# Fitting a nanobody to a thioesterase domain protein

How does a binder grip a surface that mixes positive charge, exposed backbone and greasy side chains? Lysines, polar loops and a patch of leucine and methionine lie close together at this site, and any polar group that gives up water needs a partner in return. The target is a thioesterase domain-containing protein from a marine sediment metagenome.

Target sequence: MEIEDYTEVHVRAEDVDFMSIVHFNEYLNYFDFGFVSITSKLNFNVFESVKNGIVFPVKKVEIEYANSAIFGDIIKVHSRLLKIGNTSMTFAHECYRKSDNVLLTKGVMVRLIMDMNTNKLIKITEFFKHLI

Starting nanobody: QVQLQESGGGLVQAGGSLRLSCAASGSVLSMFLTGWYRQAPGKQRELLASIFSNGVTKYADSVKDRFTISRDNAKNTVYLQINSLKPEDTAVYYCNSWIDTSGEDLEEYWGQGTQVTVSS

In silico complex, binder last:
């Protein structure tokens, strides 16, 4: 599956640390926006899934910081579905500054699918069998 | 190869307590999500309690005042303390765990079960 999507995030004042640059953990939130964006290309909606008791916990994150962003920057988030495992989906996320296309961060997020009603994980192929 | 082994069952008088253990052996990085179930003869298997690797727990309403799930990550073991036992608690108790063996994916394992018998 070659699934990708793009979205934009505006750096807010509360996103920066007192060095006036985006605090390292905020990039995880930007990756989450990318995840929400790409799910439309996977034919599901995160908010509807949550209403039905289906959640997508993060199991693992790998992240690399290349350049800094500041308040007022617009960040382009590029998201790709890299891999489907038994119980996991792996997404790549790259954040670029829109003004000059400089790479800010890149990372990989591994997500699970969990049914809160039964307190069990859902196999990825089973979840997608009904969506694709 | 990973295996789950339950222990700690047996015969106990009503009002008594037992501590059930579920130990994972083999190449285990973590027991990411572990649950205790029980099944009495002629009844459906029911989820009693679950615990995540980070310590978050959930309980069935029927047992939440009497049962406590806990974990020992160093031993790859999850426990179920079962107190104030009643004859109605008589069942085979099963451990289920989603185990990380590789750092990338999780696999589901079931133990063989341990019998708990509560006499009146």
């Amino acid at each position: 599956m070659e699934i990708e999507d793009y979205t934009e995030v505006h750096v807010r004042a509360e996103d920066v640390d007192f060095m006036s640059i985006v605090h390292f953990n905020e990039y995880l939130n930007y990756f989450d926006f990318g995840f929400v964006s790409i799910t439309s290309k996977l034919n599901f909606n995160v908010f509807e899934s949550v209403k039905n008791g289906i959640v997508f916990p993060v199991k693992k994150v790998e992240i690399e910081y290349a350049n800094s962003a500041i308040f007022g920057d617009i960040i382009k988030v590029h998201s790709r579905l890299l891999k489907i495992g038994n119980t996991s989906m792996t997404f790549a996320h790259e954040c670029y500054r829109k003004s000059d296309n400089v790479l800010l961060t890149k990372g990989v997020m591994v997500r699970l699918i969990m049914d809160m009603n039964t307190n069990k994980l859902i196999k990825i192929t089973e979840f997608f069998k009904h969506l694709i | 190869q990973v295996q789950l082994q339950e222990s700690g069952g047996g015969l106990v008088q009503a009002g008594g307590s037992l501590r059930l253990s579920c130990a994972a052996s083999g190449s285990v990085l973590s027991m990411f999500l572990t649950g205790w179930y029980r099944q009495a003869p002629g009844k459906q298997r029911e989820l009693l309690a679950s615990i995540f690797s980070n310590g978050v727990t959930k309980y069935a309403d029927s047992v939440k005042d009497r049962f406590t799930i806990s974990r020992d990550n160093a031993k790859n073991t999850v426990y179920l303390q079962i107190n104030s036992l009643k004859p109605e608690d008589t069942a085979v108790y099963y451990c289920n765990s989603w185990i990380d063996t590789s750092g990338e994916d999780l696999e589901e394992y079931w133990g063989q079960g341990t019998q708990v018998t509560v006499s009146s």

Every structure and outcome here reflects a model's view of the interface, with nothing measured in a laboratory. Numbering runs sequentially along each chain, without an antibody scheme.

The nanobody starts with all three binding loops engaged. Phe32 in CDR1 meets target Leu112, while Ser50 and Phe52 in CDR2 reach target Asn119 and Met114. CDR3 contacts several target lysines and leucines and the target loop from Gly85 to Ser88. Each variant is made from, and compared with, the best design so far.

## D100N and D105S

What happens when two CDR3 aspartates become neutral?

Result: Predicted affinity is far lower. Binder Asp100 forms a salt bridge with target Lys59, and Asp105 hydrogen-bonds to the target backbone from Asn86 to Ser88 and the hydroxyls of Thr87 and Ser88. The variant cannot be placed reliably. Lost charge is a plausible cause, though either substitution could be responsible.

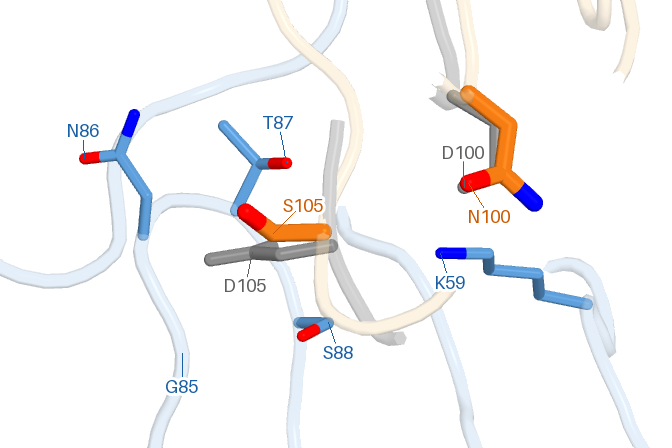
D100N and D105S, with old side chains gray, new ones orange, and target Lys59 and Gly85 to Ser88 blue. Dashes in these pictures mark polar contacts in a single prediction; a bond that most other predictions lack is treated as absent in the text.

## S50F and K58R

How does CDR2 respond to a phenylalanine and an arginine?

Result: The calculation strongly disfavors the pair and finds no convincing binding arrangement. Binder Ser50 originally hydrogen-bonds to target Asn119, while Lys58 only grazes target Met116 and Asn119. Arginine preserves the charge, so the bulky ring replacing a small hydroxyl seems the likelier problem.

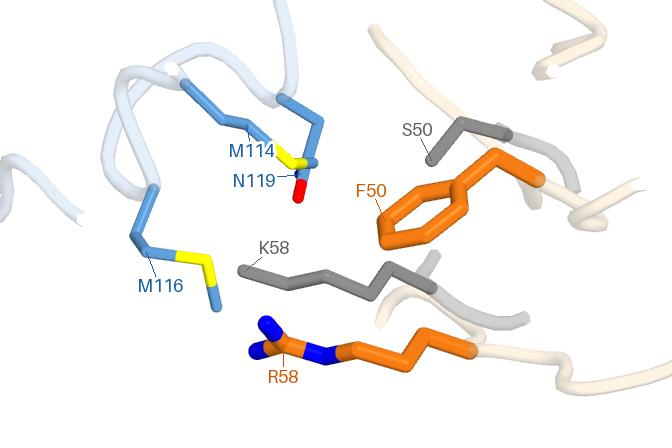
S50F and K58R beside target Met114, Met116 and Asn119.

## G103N

What does giving this CDR3 glycine a side chain do?

Result: The substitution is predicted to be harmless, with no clear gain. The backbone hydrogen bond from binder Gly103 to target Lys59 gives way to glancing contact with Lys59 and Lys60, suggesting that this bond is dispensable. The starting nanobody remains the best design so far.

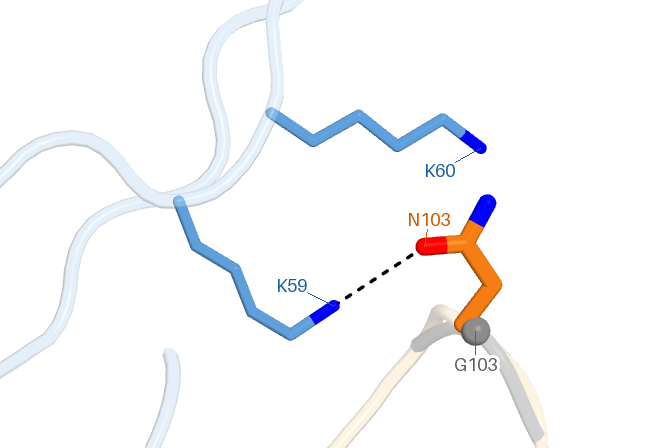
G103N near target Lys59 and Lys60.

## F32Y and F52T

What if one phenylalanine gains a hydroxyl and another shrinks to threonine?

Result: This variant is expected to be a stronger binder and becomes the best design so far. Binder Tyr32 keeps the contact with target Leu112 and also reaches Lys59 and Leu121, while Thr52 still rests against target Met114. A ring with a polar tip may suit a patch where leucines border a lysine.

Elsewhere, binder Leu33 gains contact with target Leu121, and binder Val56 and Lys58 engage target Asn119, although CDR3 loses some contacts with target Lys59 and Asn86. Neither substitution can take the credit alone.

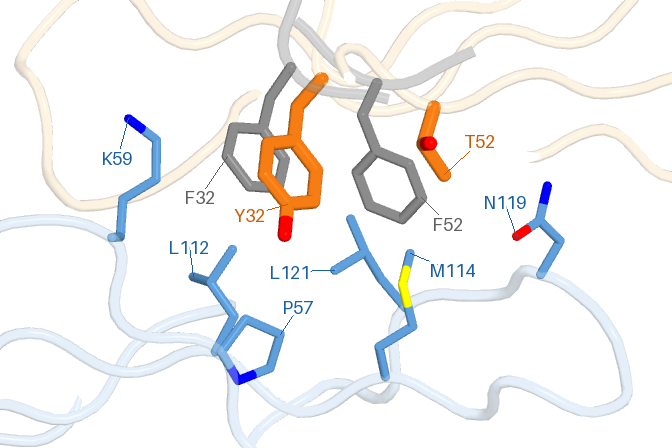
F32Y and F52T with target Lys59, Leu112, Met114 and Leu121.

## L33M and S50K

How do longer, flexible side chains fare in CDR1 and CDR2?

Result: They are predicted to impair binding. Binder Leu33 lies against target Asn119, Lys120 and Leu121, whereas methionine only brushes the surface. Binder Lys50 hydrogen-bonds to the backbone of target Asn119, but Val56 loses its own backbone bond to that residue. The pair appears to loosen the fit around this loop.

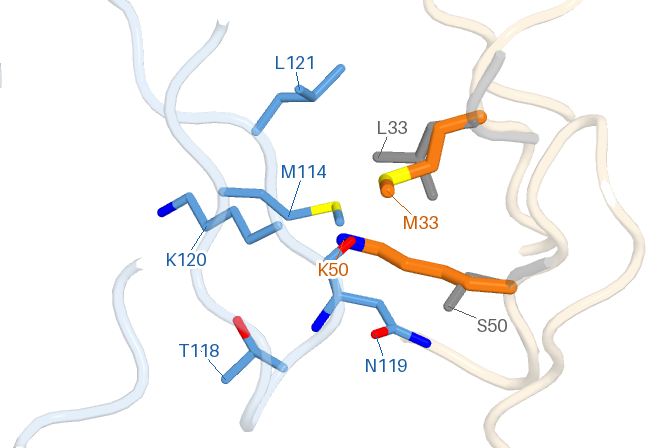
L33M and S50K beside target Met114 and Thr118 to Leu121.

## S102A and D105K

What follows from reversing a CDR3 charge and removing a nearby hydroxyl?

Result: Predicted affinity is much lower. Binder position 102 has no lasting contact as serine or alanine. Lys105, however, loses the whole network that aspartate makes with target Gly85 to Ser88, and the nanobody shifts on the target. Backbone NH groups and hydroxyls can cradle a carboxylate, so lysine, itself a hydrogen-bond donor, is probably mismatched here.

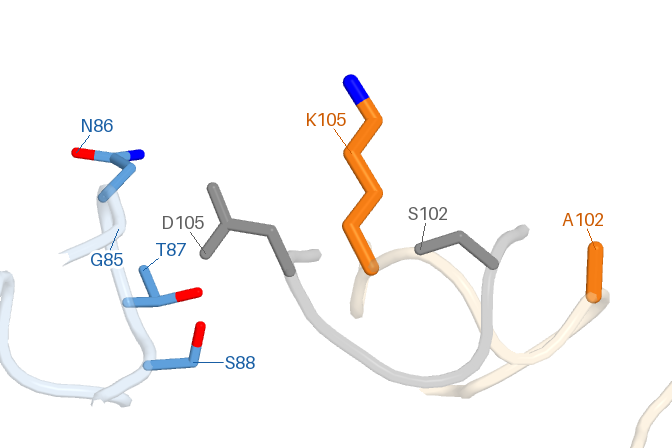
S102A and D105K with target Gly85 to Ser88.

## I51A

Does trimming this CDR2 isoleucine to alanine matter?

Result: Predicted affinity is about the same, and the substitution is not kept. Either side chain leaves binder position 51 only skimming target Asn119, so there seems to be little interface to lose.

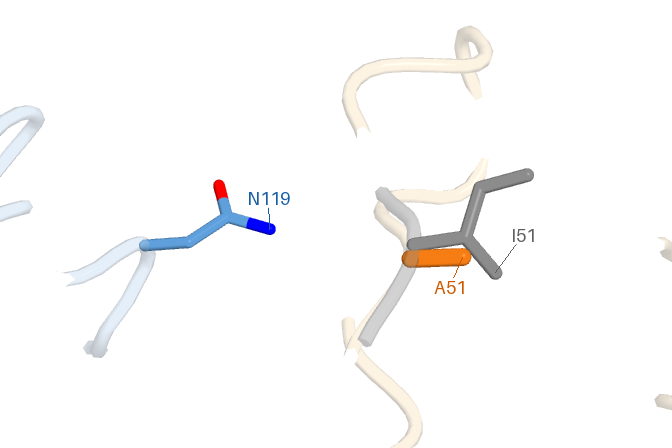
I51A near target Asn119.

## Y32E and I51Y

What about an acid in CDR1 and an aromatic ring in CDR2?

Result: The combination is predicted to be very harmful, and no dependable complex emerges. It removes the ring that binder Tyr32 lays against target Lys59, Leu112 and Leu121. Burying glutamate beside leucines is probably costly, though a tyrosine at the peripheral position 51 could also disturb the nanobody itself.

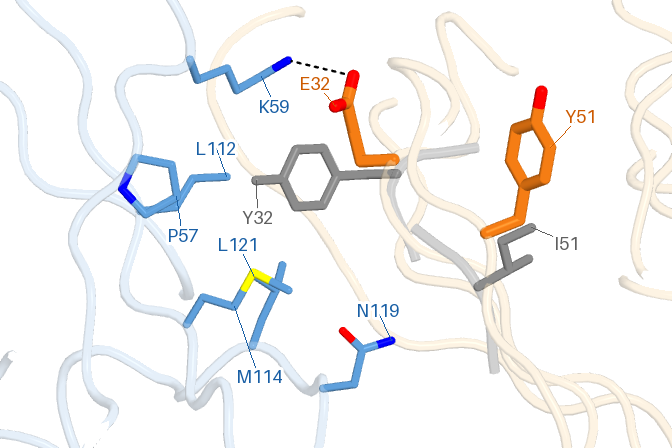
Y32E and I51Y with target Lys59, Leu112, Asn119 and Leu121.

## Y32N and S50L

How does a neutral amide at binder position 32 fare alongside leucine at 50?

Result: A far weaker binder is expected, and its placement is uncertain. Asparagine lacks the broad face that tyrosine offers target Leu112 and Leu121, and leucine cannot reproduce serine's side-chain hydrogen bonding near target Asn119. Either loss might account for the outcome.

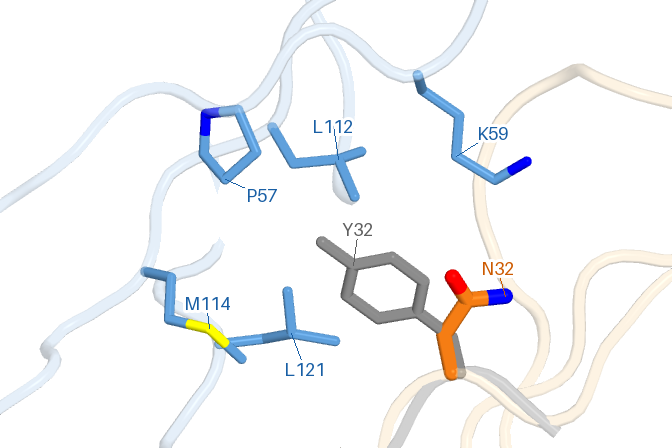
Y32N, laid onto the earlier design's pose, near target Lys59, Leu112 and Leu121.

## L33I and S50V

What do side chains branched near the backbone do in CDR1 and CDR2?

Result: The pair is disfavored by the calculation. Binder Ile33 retains target Leu121 but gives up leucine's contacts with Asn119 and Lys120. Binder Val50 touches target Asn119 without serine's hydrogen bond, and the backbone bond from Val56 disappears too. Hydrophobic contact alone seems a poor replacement for the earlier shape and polar pairing.

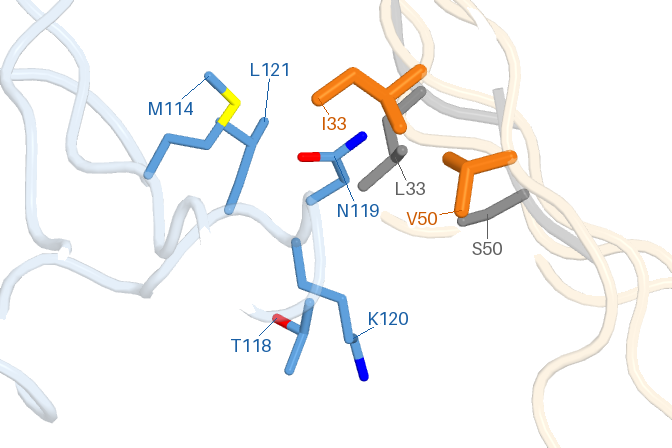
L33I and S50V beside target Met114 and Thr118 to Leu121.

## V56N and L106F

What happens with an amide in CDR2 and a larger hydrophobe in CDR3?

Result: Together they are predicted to impair binding greatly. Binder Asn56 loses valine's backbone bond to target Asn119. Phe106 keeps leucine's backbone bond to target Thr87 and contact with Leu121, and adds Lys59, Asn86 and Leu112. Meanwhile binder Tyr32 and Leu33 lose hold of target Lys59 and Leu121, respectively. The ring may crowd CDR1, but these mixed changes do not explain so large a drop.

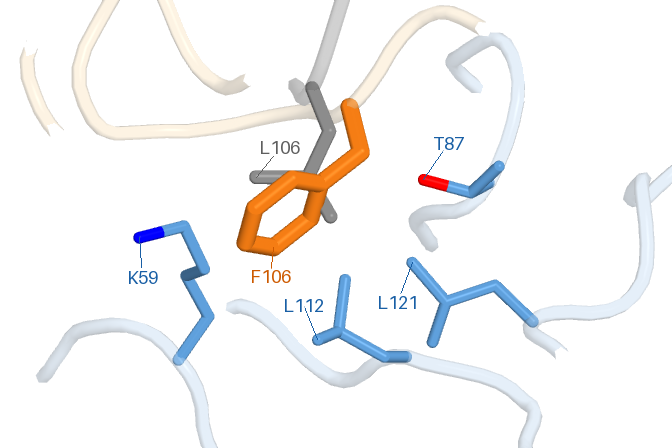
L106F among target Lys59, Thr87, Leu112 and Leu121.

## V56N and D105E

And if the same asparagine accompanies a longer acid in CDR3?

Result: Predicted affinity is higher, and both substitutions join the best design so far. This time binder Asn56 keeps the backbone bond to target Asn119 and adds a side-chain hydrogen bond. Binder Glu105 still bonds to the backbone of target Asn86 and Thr87 and the hydroxyls of Thr87 and Ser88, while Glu104 gains a backbone bond to target Ser88.

The target loop apparently accommodates either acid. The contributions cannot be separated, but the contrast with the preceding variant casts suspicion on Phe106.

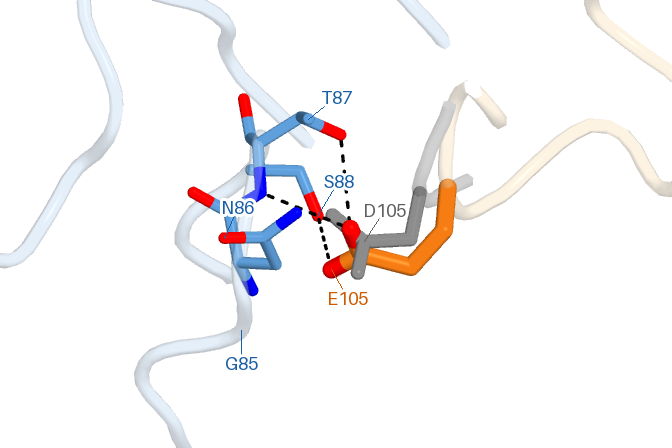
D105E at target Gly85 to Ser88.

## L106P

What does proline do at this CDR3 position?

Result: It is strongly disfavored by the calculation. Binder Pro106 still contacts target Leu112 and Leu121, but leucine's contact and backbone bond with Thr87 are gone, as is the bond from binder Glu104 to target Ser88. Proline has no backbone NH and restricts the chain's shape, which probably spoils the alignment of these loops.

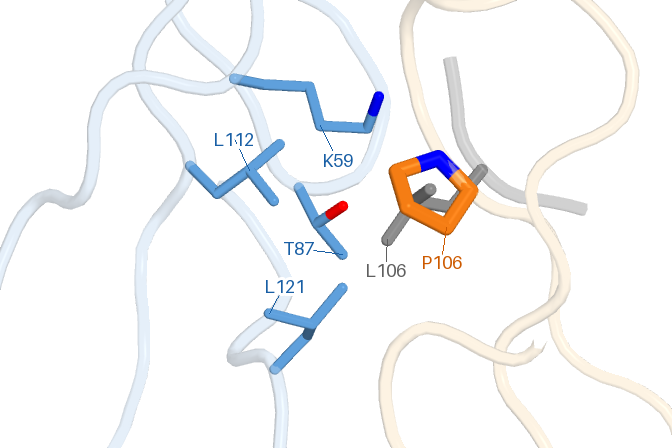
L106P among target Lys59, Thr87, Leu112 and Leu121.

## T57N and E105L

How does the nanobody take an asparagine in CDR2 and a leucine in CDR3?

Result: Predicted affinity is far lower, with no trustworthy docking arrangement. Binder Thr57 has only a faint contact with target Asn119, whereas Glu105 hydrogen-bonds along target Asn86 to Ser88. Leucine's side chain cannot accept those bonds, making it the likelier cause, in keeping with the serine and lysine variants.

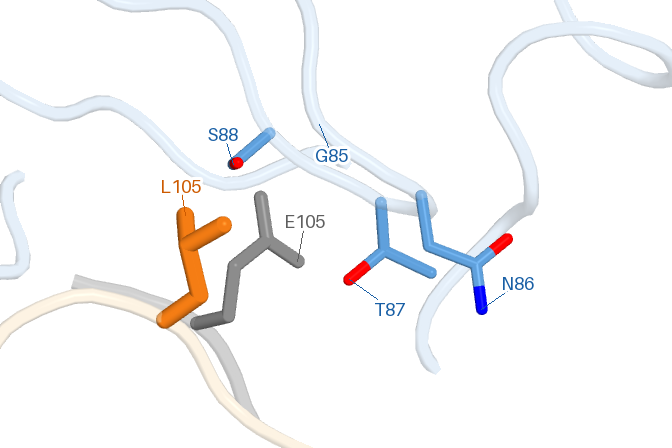
E105L at target Gly85 to Ser88.

## L106V

What if this CDR3 leucine becomes one carbon smaller?

Result: The variant is expected to be a weaker binder. Binder Val106 keeps the backbone bond to target Thr87 and the contacts with Thr87 and Leu112, but no longer reaches Leu121. Binder Tyr32 picks up that contact, while Asn56 loses its backbone bond to target Asn119. Leucine's extra reach appears to matter.

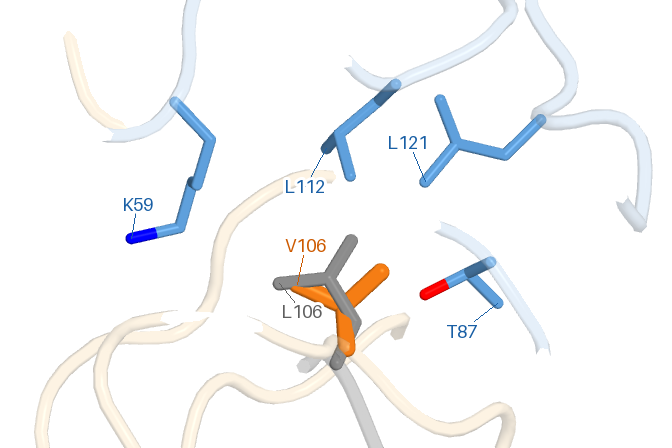
L106V among target Lys59, Thr87, Leu112 and Leu121.

## L33N and N56G

What comes of a polar residue in CDR1 and a glycine in CDR2?

Result: The substitutions are predicted to be severely harmful, leaving the binding geometry unresolved. Beforehand, binder Leu33 covers target Asn119 to Leu121, and Asn56 hydrogen-bonds to Asn119. Removing nonpolar surface and adding flexibility may undermine both holds on the same target loop.

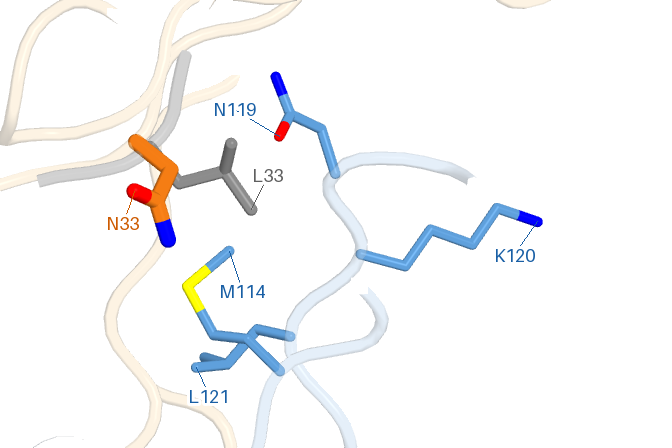
L33N, laid onto the earlier design's pose, near target Met114 and Asn119 to Leu121.

## E104D

Does the length of this CDR3 acid make a difference?

Result: Shortening it is predicted to improve binding, and the substitution is carried forward. Like glutamate, binder Asp104 forms salt bridges with target Lys60 and Lys83 and a backbone bond to Ser88, but it also nestles against Val110. Binder Glu105 gains a bond to the backbone of target Ser88, and Leu33 reaches target Met114. The shorter acid probably allows closer seating while preserving the charge pairing.

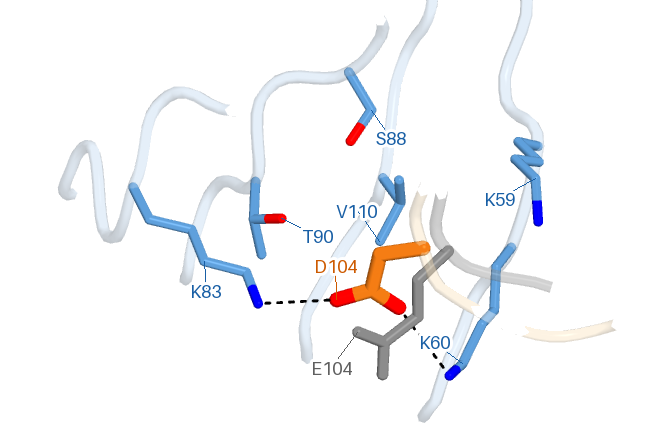
E104D with target Lys60, Lys83, Ser88 and Val110.

## S30N and S102G

What happens when serines in CDR1 and CDR3 become asparagine and glycine?

Result: Predicted affinity is essentially unchanged, and neither substitution is kept. Binder position 30 makes no persistent contact before or after, and position 102 only grazes target Lys59 and Lys60 in both forms. Both seem marginal to the interface.

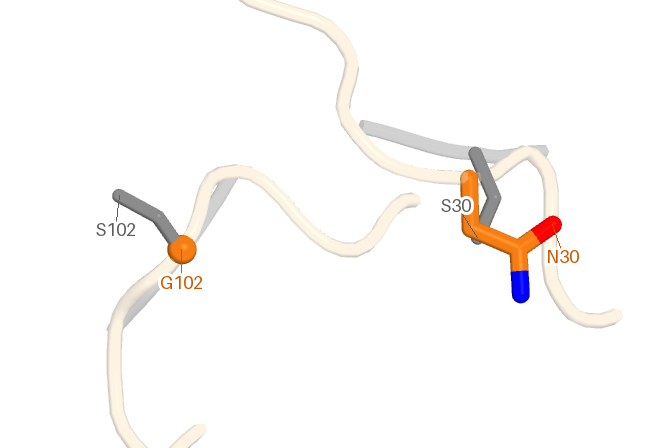
S30N and S102G, with no target residue close enough to be drawn.

## The design with F32Y, F52T, V56N, E104D and D105E

The best design overall carries these five substitutions, and its predicted affinity is far higher than that of the starting nanobody. Its interface is modelled with confidence.

Final nanobody: QVQLQESGGGLVQAGGSLRLSCAASGSVLSMYLTGWYRQAPGKQRELLASITSNGNTKYADSVKDRFTISRDNAKNTVYLQINSLKPEDTAVYYCNSWIDTSGDELEEYWGQGTQVTVSS

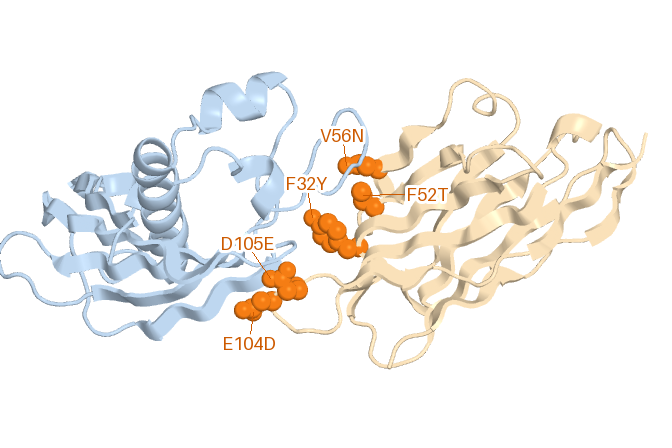
The final complex, with the target pale blue, the binder pale orange and the side chains that differ from the start as orange spheres.

## What does this target want from a binder?

The predictions favor an acidic CDR3. Binder position 105 calls for a carboxylate facing target Asn86 to Ser88: every variant without one fares far worse, although each carries another substitution. At binder position 104, aspartate is preferred to glutamate beside target Lys60 and Lys83, and the retained Asp100 pairs with target Lys59.

Over target Leu112, Met114 and Leu121, the calculation favors closely fitted hydrophobic groups: an aromatic ring at binder position 32 and leucines at 33 and 106, alongside the unvaried Trp98. Around target Asn119, it favors hydrogen bonding from a small Ser50 and from Asn56. The preferences at binder positions 104 and 106 rest on single substitutions, while those at 32, 33, 50 and 56 are inferred from pairs.

The predictions argue against removing the acid at binder position 105, putting proline, valine or probably phenylalanine at 106, enlarging Ser50, or placing small polar or acidic side chains at 32 and 33. Binder positions 30, 51, 102 and 103 tolerate the substitutions tried, with no predicted gain.